# Reshaping a minibinder for a DUF2384 domain-containing protein

The target was a DUF2384 domain-containing protein: MFRAVVRLFALWELTDEQASLLVDLPLRTFRRWKAGDLGRIDRDGKARLSNLMGIHKALRVIFSEPARGYRWIKAPNEAFGGRSALEIMLGGELTDLMRVRRYLDAERGSW

The starting minibinder was: SEEIRRMQSEFSRERAELARLMLKYRSNPKVRKLKKKLRKVNIENFLTVNKYGEGEISEEEVKKAQKKYRKKLEEYIREAEKIVEEEKRR

Folding the sequences together gives this model.
Amino acid sequence: MFRAVVRLFALWELTDEQASLLVDLPLRTFRRWKAGDLGRIDRDGKARLSNLMGIHKALRVIFSEPARGYRWIKAPNEAFGGRSALEIMLGGELTDLMRVRRYLDAERGSW
Amino acid sequence: SEEIRRMQSEFSRERAELARLMLKYRSNPKVRKLKKKLRKVNIENFLTVNKYGEGEISEEEVKKAQKKYRKKLEEYIREAEKIVEEEKRR
């Protein structure tokens, strides 16, 4: 799961700094795990990874062209007060990831 | 574009109404079928708004799509109300 999320971060063109915030790891730890020295993933980490994959899956269901999803995640959004979904997620809390996932589920009728 | 935003806000409320009607009876086969139809039109609406925001379709085109989508939501609300009424008579 971690390696799949790292590939997703590359598709979203995130910096390592941004990626480390989404998974709540110190930057040095994130870079070590990315390089193959993967540590133990705790409950919070598993929940974060699950929500990130859930967001990716929702965007793949909505957008037949994946690039539209990548643009959408970064684009200003009135539902987020003019911030992008990525800007919401960079708040660093698990609940920030859940907010974006819940928004996508609500908009497509997945409840 | 304020009209477009107002319509999307109204749709959000209508989708919430549908969810409230359907959640109690979510295992009912008619509710499951309705949910699949709803998901399809909801995704279409999401894509329409996205394409408008990216400048790919005109304001007139998105307003036309919104009117069609509203008719579907109203149809599905009536369908959901019938299912709920049937369940209450059991």
């Amino acid at each position: 799961m971690f390696r799949a999320v790292v590939r997703l971060f590359a598709l979203w063109e995130l910096t390592d700094e941004q990626a480390s915030l989404l998974v709540d790891l110190p930057l040095r730890t994130f870079r070590r795990w990315k390089a193959g020295d993967l540590g133990r993933i705790d409950r919070d980490g598993k929940a974060r990874l699950s929500n990130l994959m859930g967001i990716h899956k929702a965007l793949r269901v909505i957008f037949s062209e994946p690039a539209r999803g990548y643009r959408w995640i970064k684009a200003p959004n009135e539902a987020f007060g003019g911030r992008s979904a990525l800007e919401i997620m960079l708040g660093g809390e698990l609940t920030d990831l859940m907010r974006v996932r819940r928004y996508l589920d609500a908009e497509r009728g997945s409840w | 574009s304020e009209e477009i935003r107002r319509m999307q806000s109204e749709f959000s409320r209508e989708r919430a109404e549908l969810a409230r009607l359907m959640l109690k009876y979510r295992s009912n086969p008619k509710v499951r079928k309705l949910k699949k139809k709803l998901r399809k039109v909801n995704i279409e609406n999401f894509l329409t708004v996205n394409k408008y925001g990216e400048g790919e379709i005109s304001e007139e085109e998105v307003k036309k799509a919104q009117k069609k989508y509203r008719k579907k939501l109203e149809e599905y609300i009536r369908e959901a109300e019938k299912i709920v009424e049937e369940e209450k008579r059991r």

All structures and binding outcomes described here were computed rather than measured.

## The second helix and the patch around target F63

The first variant changed L to Q at position 47 and N to F at position 50, and predicted affinity turned out about the same. On the binder's second helix, Q47 kept leucine's contact with target F63 and added a hydrogen bond to the backbone of target I62. F50 traded asparagine's hydrogen bond to target R68 for packing that extended from F63 to R68, R71 and W72. Gains and losses may have cancelled, and the starting design was retained.

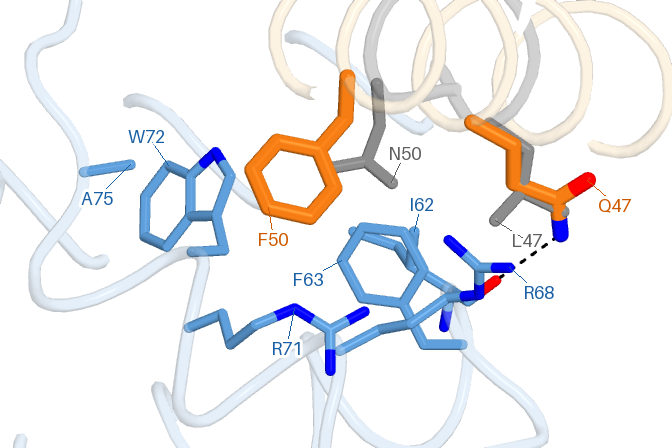
Binder mutations L47Q and N50F near target I62, F63, R68, R71 and W72, with old side chains gray, new ones orange and target residues blue. Here and below, any dashes link polar atoms that lie close in one sampled model; the description keeps to bonds found in a majority of the models.

With R to Q at position 39 and N to F at position 50 applied, predicted binding was enhanced. R39 had only grazed target R108, G109 and S110, whereas Q39 rested against G109 and hydrogen-bonded to its backbone. F50 packed as before, though binder K51 now lay near the like-charged target R68. Removing a positive charge beside R108 plausibly helped, but neither mutation was isolated. Both were carried forward.

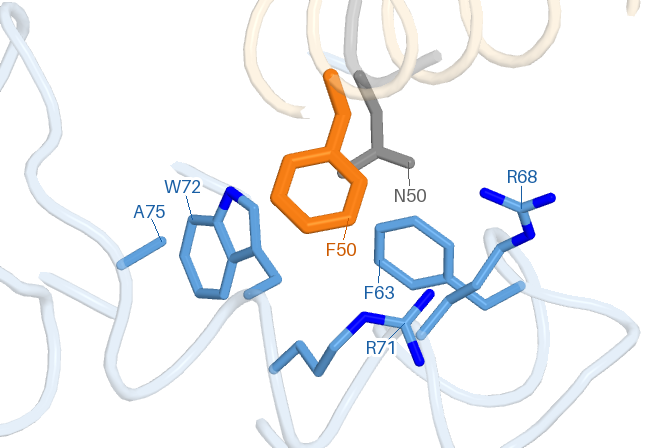
Binder N50F beside target F63, R68, R71 and W72.

Next came F to M at position 50, whose modelled binding was far weaker than that of the best design so far. Methionine still reached target F63, R68 and W72 but missed R71. Binder I43 also stopped packing against target I62, as did binder E54 against R71. A flexible chain apparently could not replace a flat ring among these aromatic and arginine side chains.

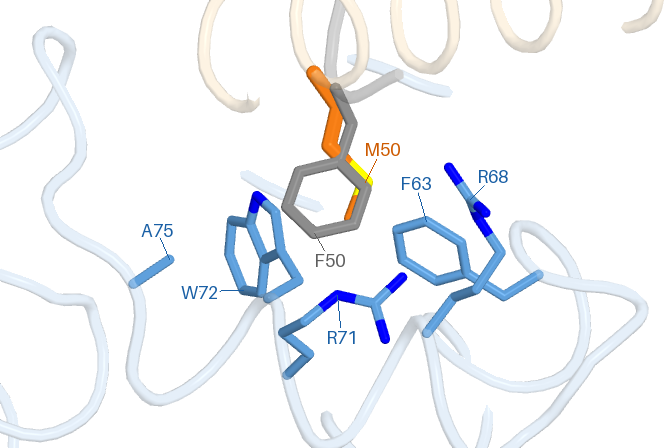
Binder F50M among target F63, R68, R71 and W72.

When I to Q at position 43 and F to M at position 50 were introduced together, predicted binding declined steeply. No reliable bound structure emerged. I43 had touched target I62, a nonpolar partner that may suit glutamine poorly, but M50 alone had already caused a large loss.

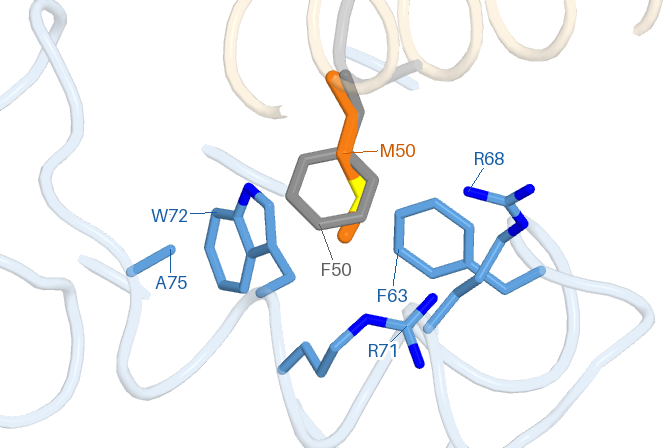
The binder's F50M mutation, with target F63, R68, R71 and W72.

On its own, L to Q at position 47 made the best design so far stick more tightly in the prediction. Glutamine preserved leucine's packing against target F63 while its amide bonded to the backbone of target I62, which leucine's side chain cannot do. That bond was the likely benefit, and Q47 was kept. The same contacts had brought no net gain in the first variant, so the surrounding sequence seemed to matter.

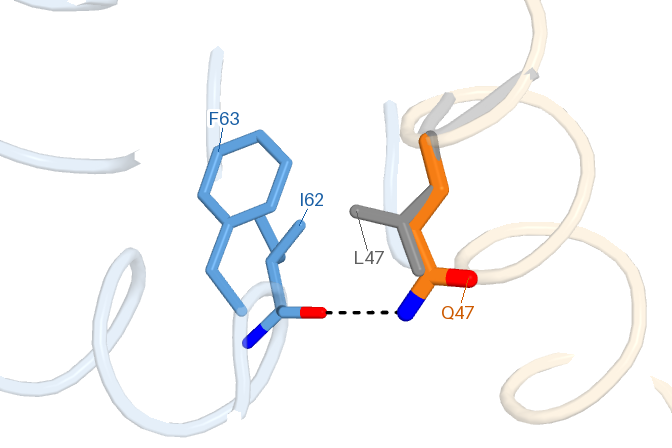
Binder L47Q next to target I62 and F63.

## The binder's acidic edge and third helix

After E to V at position 54 and E to R at position 56, the complex was expected to form far less readily. Binder E54, late in the second helix, had formed salt bridges with target R68 and R71, and E56, in the following loop, had paired with R68. The variant could not be placed on the target with confidence. Removing both acids and adding a positive charge probably turned attraction into repulsion.

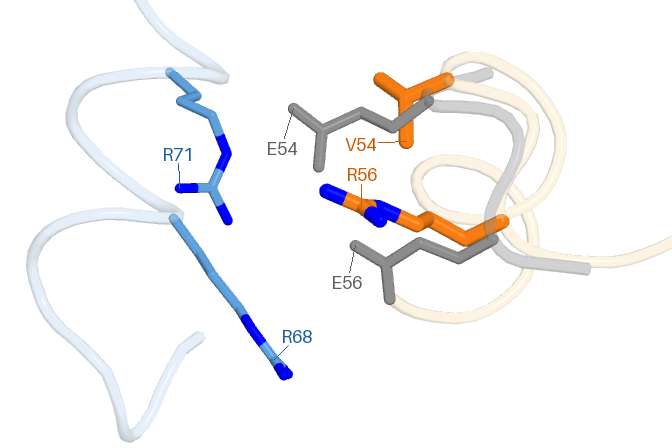
Binder E54V and E56R with target R68 and R71.

Computed affinity following V to L at position 62 of the binder was essentially unchanged. Neither side chain at this third-helix site made lasting contact with the target, so the extra bulk presumably had nothing to act on. Valine stayed.

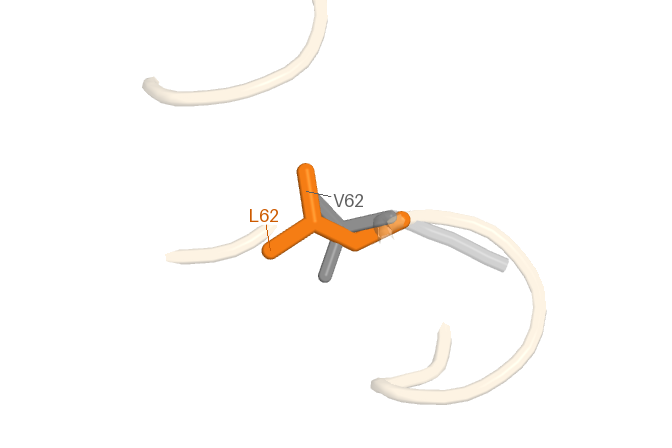
Binder V62L, with no target residue near enough to be drawn.

## Packing partners from target I62 to W111

With M to F at position 22 and I to L at position 43, predicted binding was greatly reduced. M22, on the binder's first helix, had leaned on target W111, and I43 on target I62. Both replacements were hydrophobic, yet no dependable complex was found. Shape may therefore have mattered at either site or both.

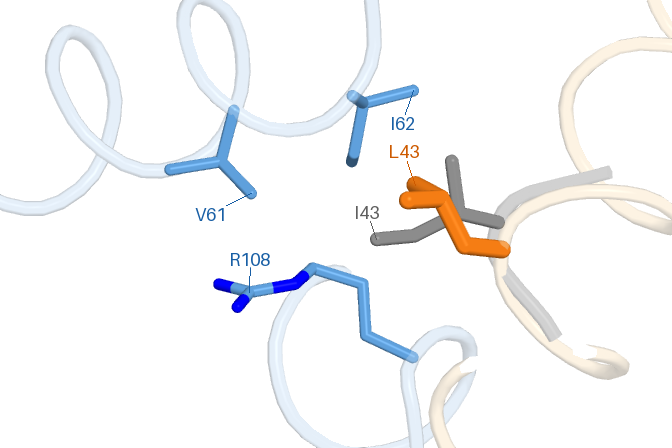
Binder I43L near target V61, I62 and R108.

The variant with K to R at position 35 and N to S at position 42 was predicted to bind on par with the best design so far. Like lysine, R35 lay against target W111 and hydrogen-bonded to its backbone, while S42 retained the contact with target R108. Binder R15 gained a hydrogen bond to the backbone of target A106 and binder I43 reached R108, but Q39 lost its bond to target G109. These shifts may have balanced out, and neither mutation was kept.

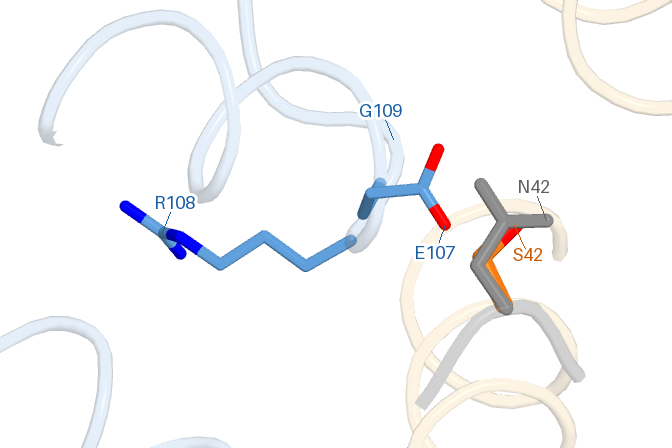
Binder N42S alongside target E107, R108 and G109.

When I to V at position 43 and Q to N at position 47 were introduced, modelled binding held steady. The shorter side chains did the same jobs: V43 touched target I62, and N47 bonded to that residue's backbone while contacting target F63. Binder F50 additionally reached target A75, without evident benefit. The pair was not adopted.

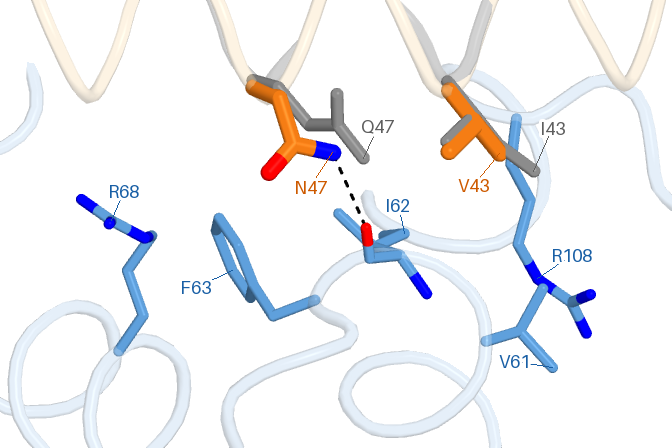
Binder I43V and Q47N with target I62, F63, R68 and R108.

Together, F to Q at position 50 and E to P at position 54 were predicted to make the binder stick far less tightly. No trustworthy bound arrangement was obtained. The mutations removed both the ring that had met target F63 and W72 and the acid that had paired with target R68 and R71. Proline might also have distorted the helix, though these effects could not be separated.

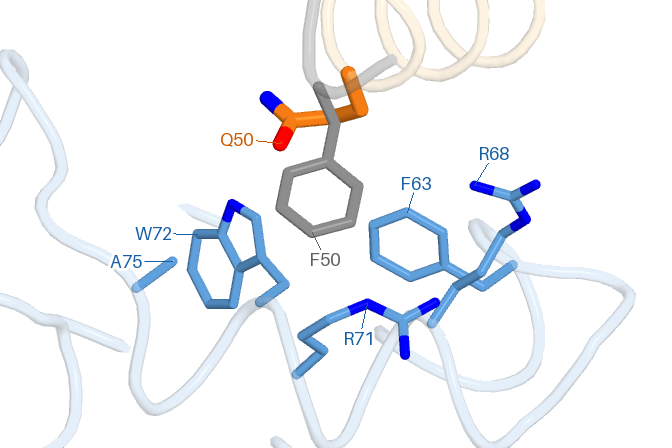
Binder F50Q facing target F63, R68, R71 and W72.

## The target's C-terminal stretch and the charged contacts

After R to K at position 15, the complex was expected to form about as readily as before. Lysine preserved the salt bridge from the binder's first helix to target E107, suggesting that either long, positive side chain could serve. Arginine remained in place.

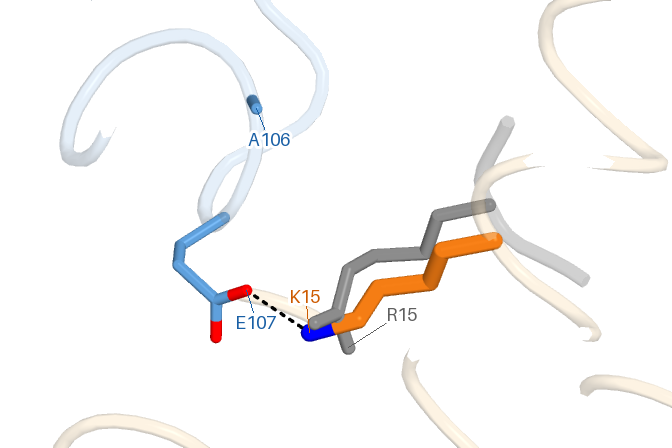
Binder R15K beside target A106 and E107.

Predicted affinity following A to K at position 19 and K to A at position 51 turned out higher. K19 lay against target W111 as alanine had, perhaps offering the ring more surface. K51 had held a positive charge near target R68, whereas A51 only brushed it. Relief of that repulsion was a plausible cause, although neither mutation was tested alone. Binder E54 no longer packed against target R71 but kept its salt bridge there. Both mutations joined the best design so far.

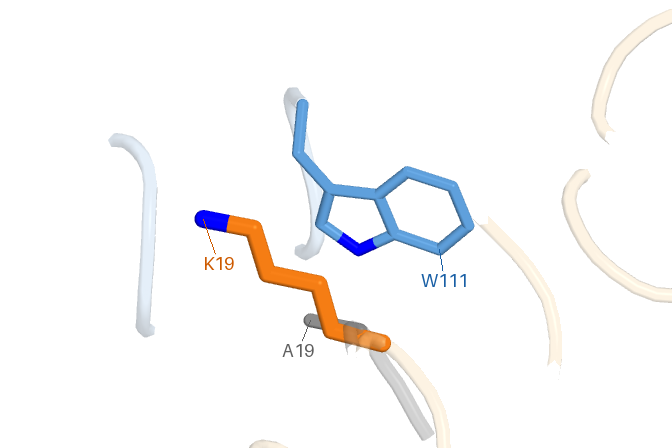
Binder A19K next to target W111.

With R to N at position 15 and I to V at position 43 applied, computed binding was sharply reduced. R15 had both packed against target E107 and paired with its charge, while N15 made no stable target contact. V43 still touched target I62, which pointed to position 15 as the likelier cause.

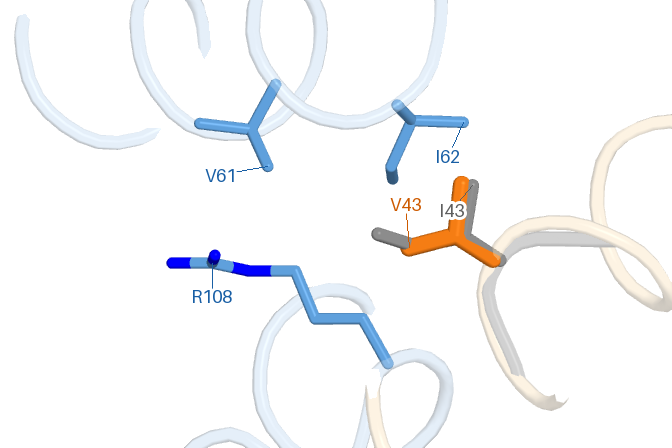
Binder I43V near target V61, I62 and R108.

For Q to S at position 39, predicted binding was weaker than that of the best design so far. Serine gave up the packing and backbone hydrogen bond at target G109 and merely skimmed target R108. Although polar, it was probably too short to span the gap.

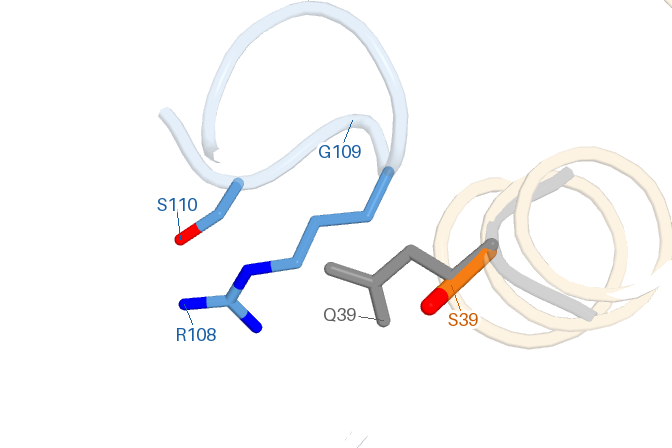
Binder Q39S with target R108, G109 and S110.

When R to N at position 15 was introduced alone, modelled binding declined steeply. The short, neutral side chain again lost the packing and salt bridge with target E107. This was enough to account for the earlier loss alongside V43 and, since lysine had been tolerated, suggested a need for positive charge with reach.

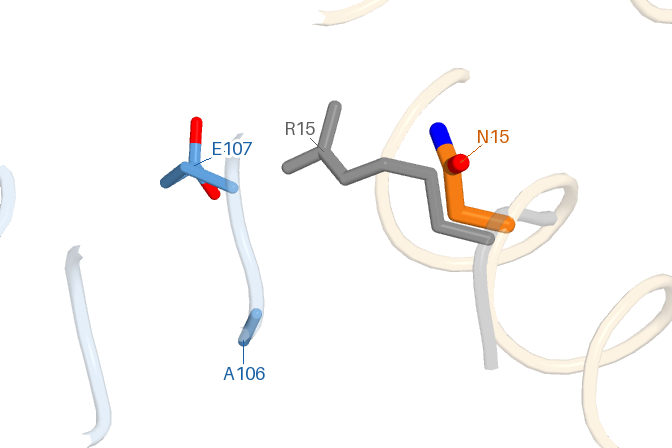
Binder R15N beside target A106 and E107.

## What this target wants from a binder

The best design overall carried A to K at position 19, R to Q at position 39, L to Q at position 47, N to F at position 50 and K to A at position 51. It was predicted to bind far better than the start, with a confidently modelled interface.

Its sequence was: SEEIRRMQSEFSRERAELKRLMLKYRSNPKVRKLKKKLQKVNIENFQTVFAYGEGEISEEEVKKAQKKYRKKLEEYIREAEKIVEEEKRR

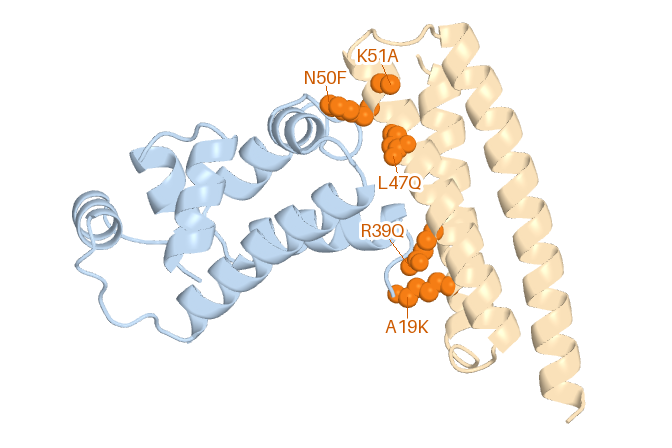
The whole final complex, with the target pale blue, the binder pale orange and side chains that differ from the start as orange spheres.

The predictions favored an aromatic center, with binder F50 and the never-mutated F46 against target F63 and W72, and isoleucine or valine at position 43 against target I62. They also favored amides able to reach the target's backbone: glutamine at position 39, and glutamine or possibly asparagine at position 47. Binder K19, M22, L23 and K35 surrounded target W111.

Around that center, they favored complementary charge: arginine or lysine at position 15 for target E107, acids at positions 54 and 56 for target R71 and R68, and probably a neutral residue at position 51. They argued against methionine at position 50 and short polar residues at positions 15 and 39. On the evidence of paired mutations only, they also disfavored removing the acids or combining F22 with L43.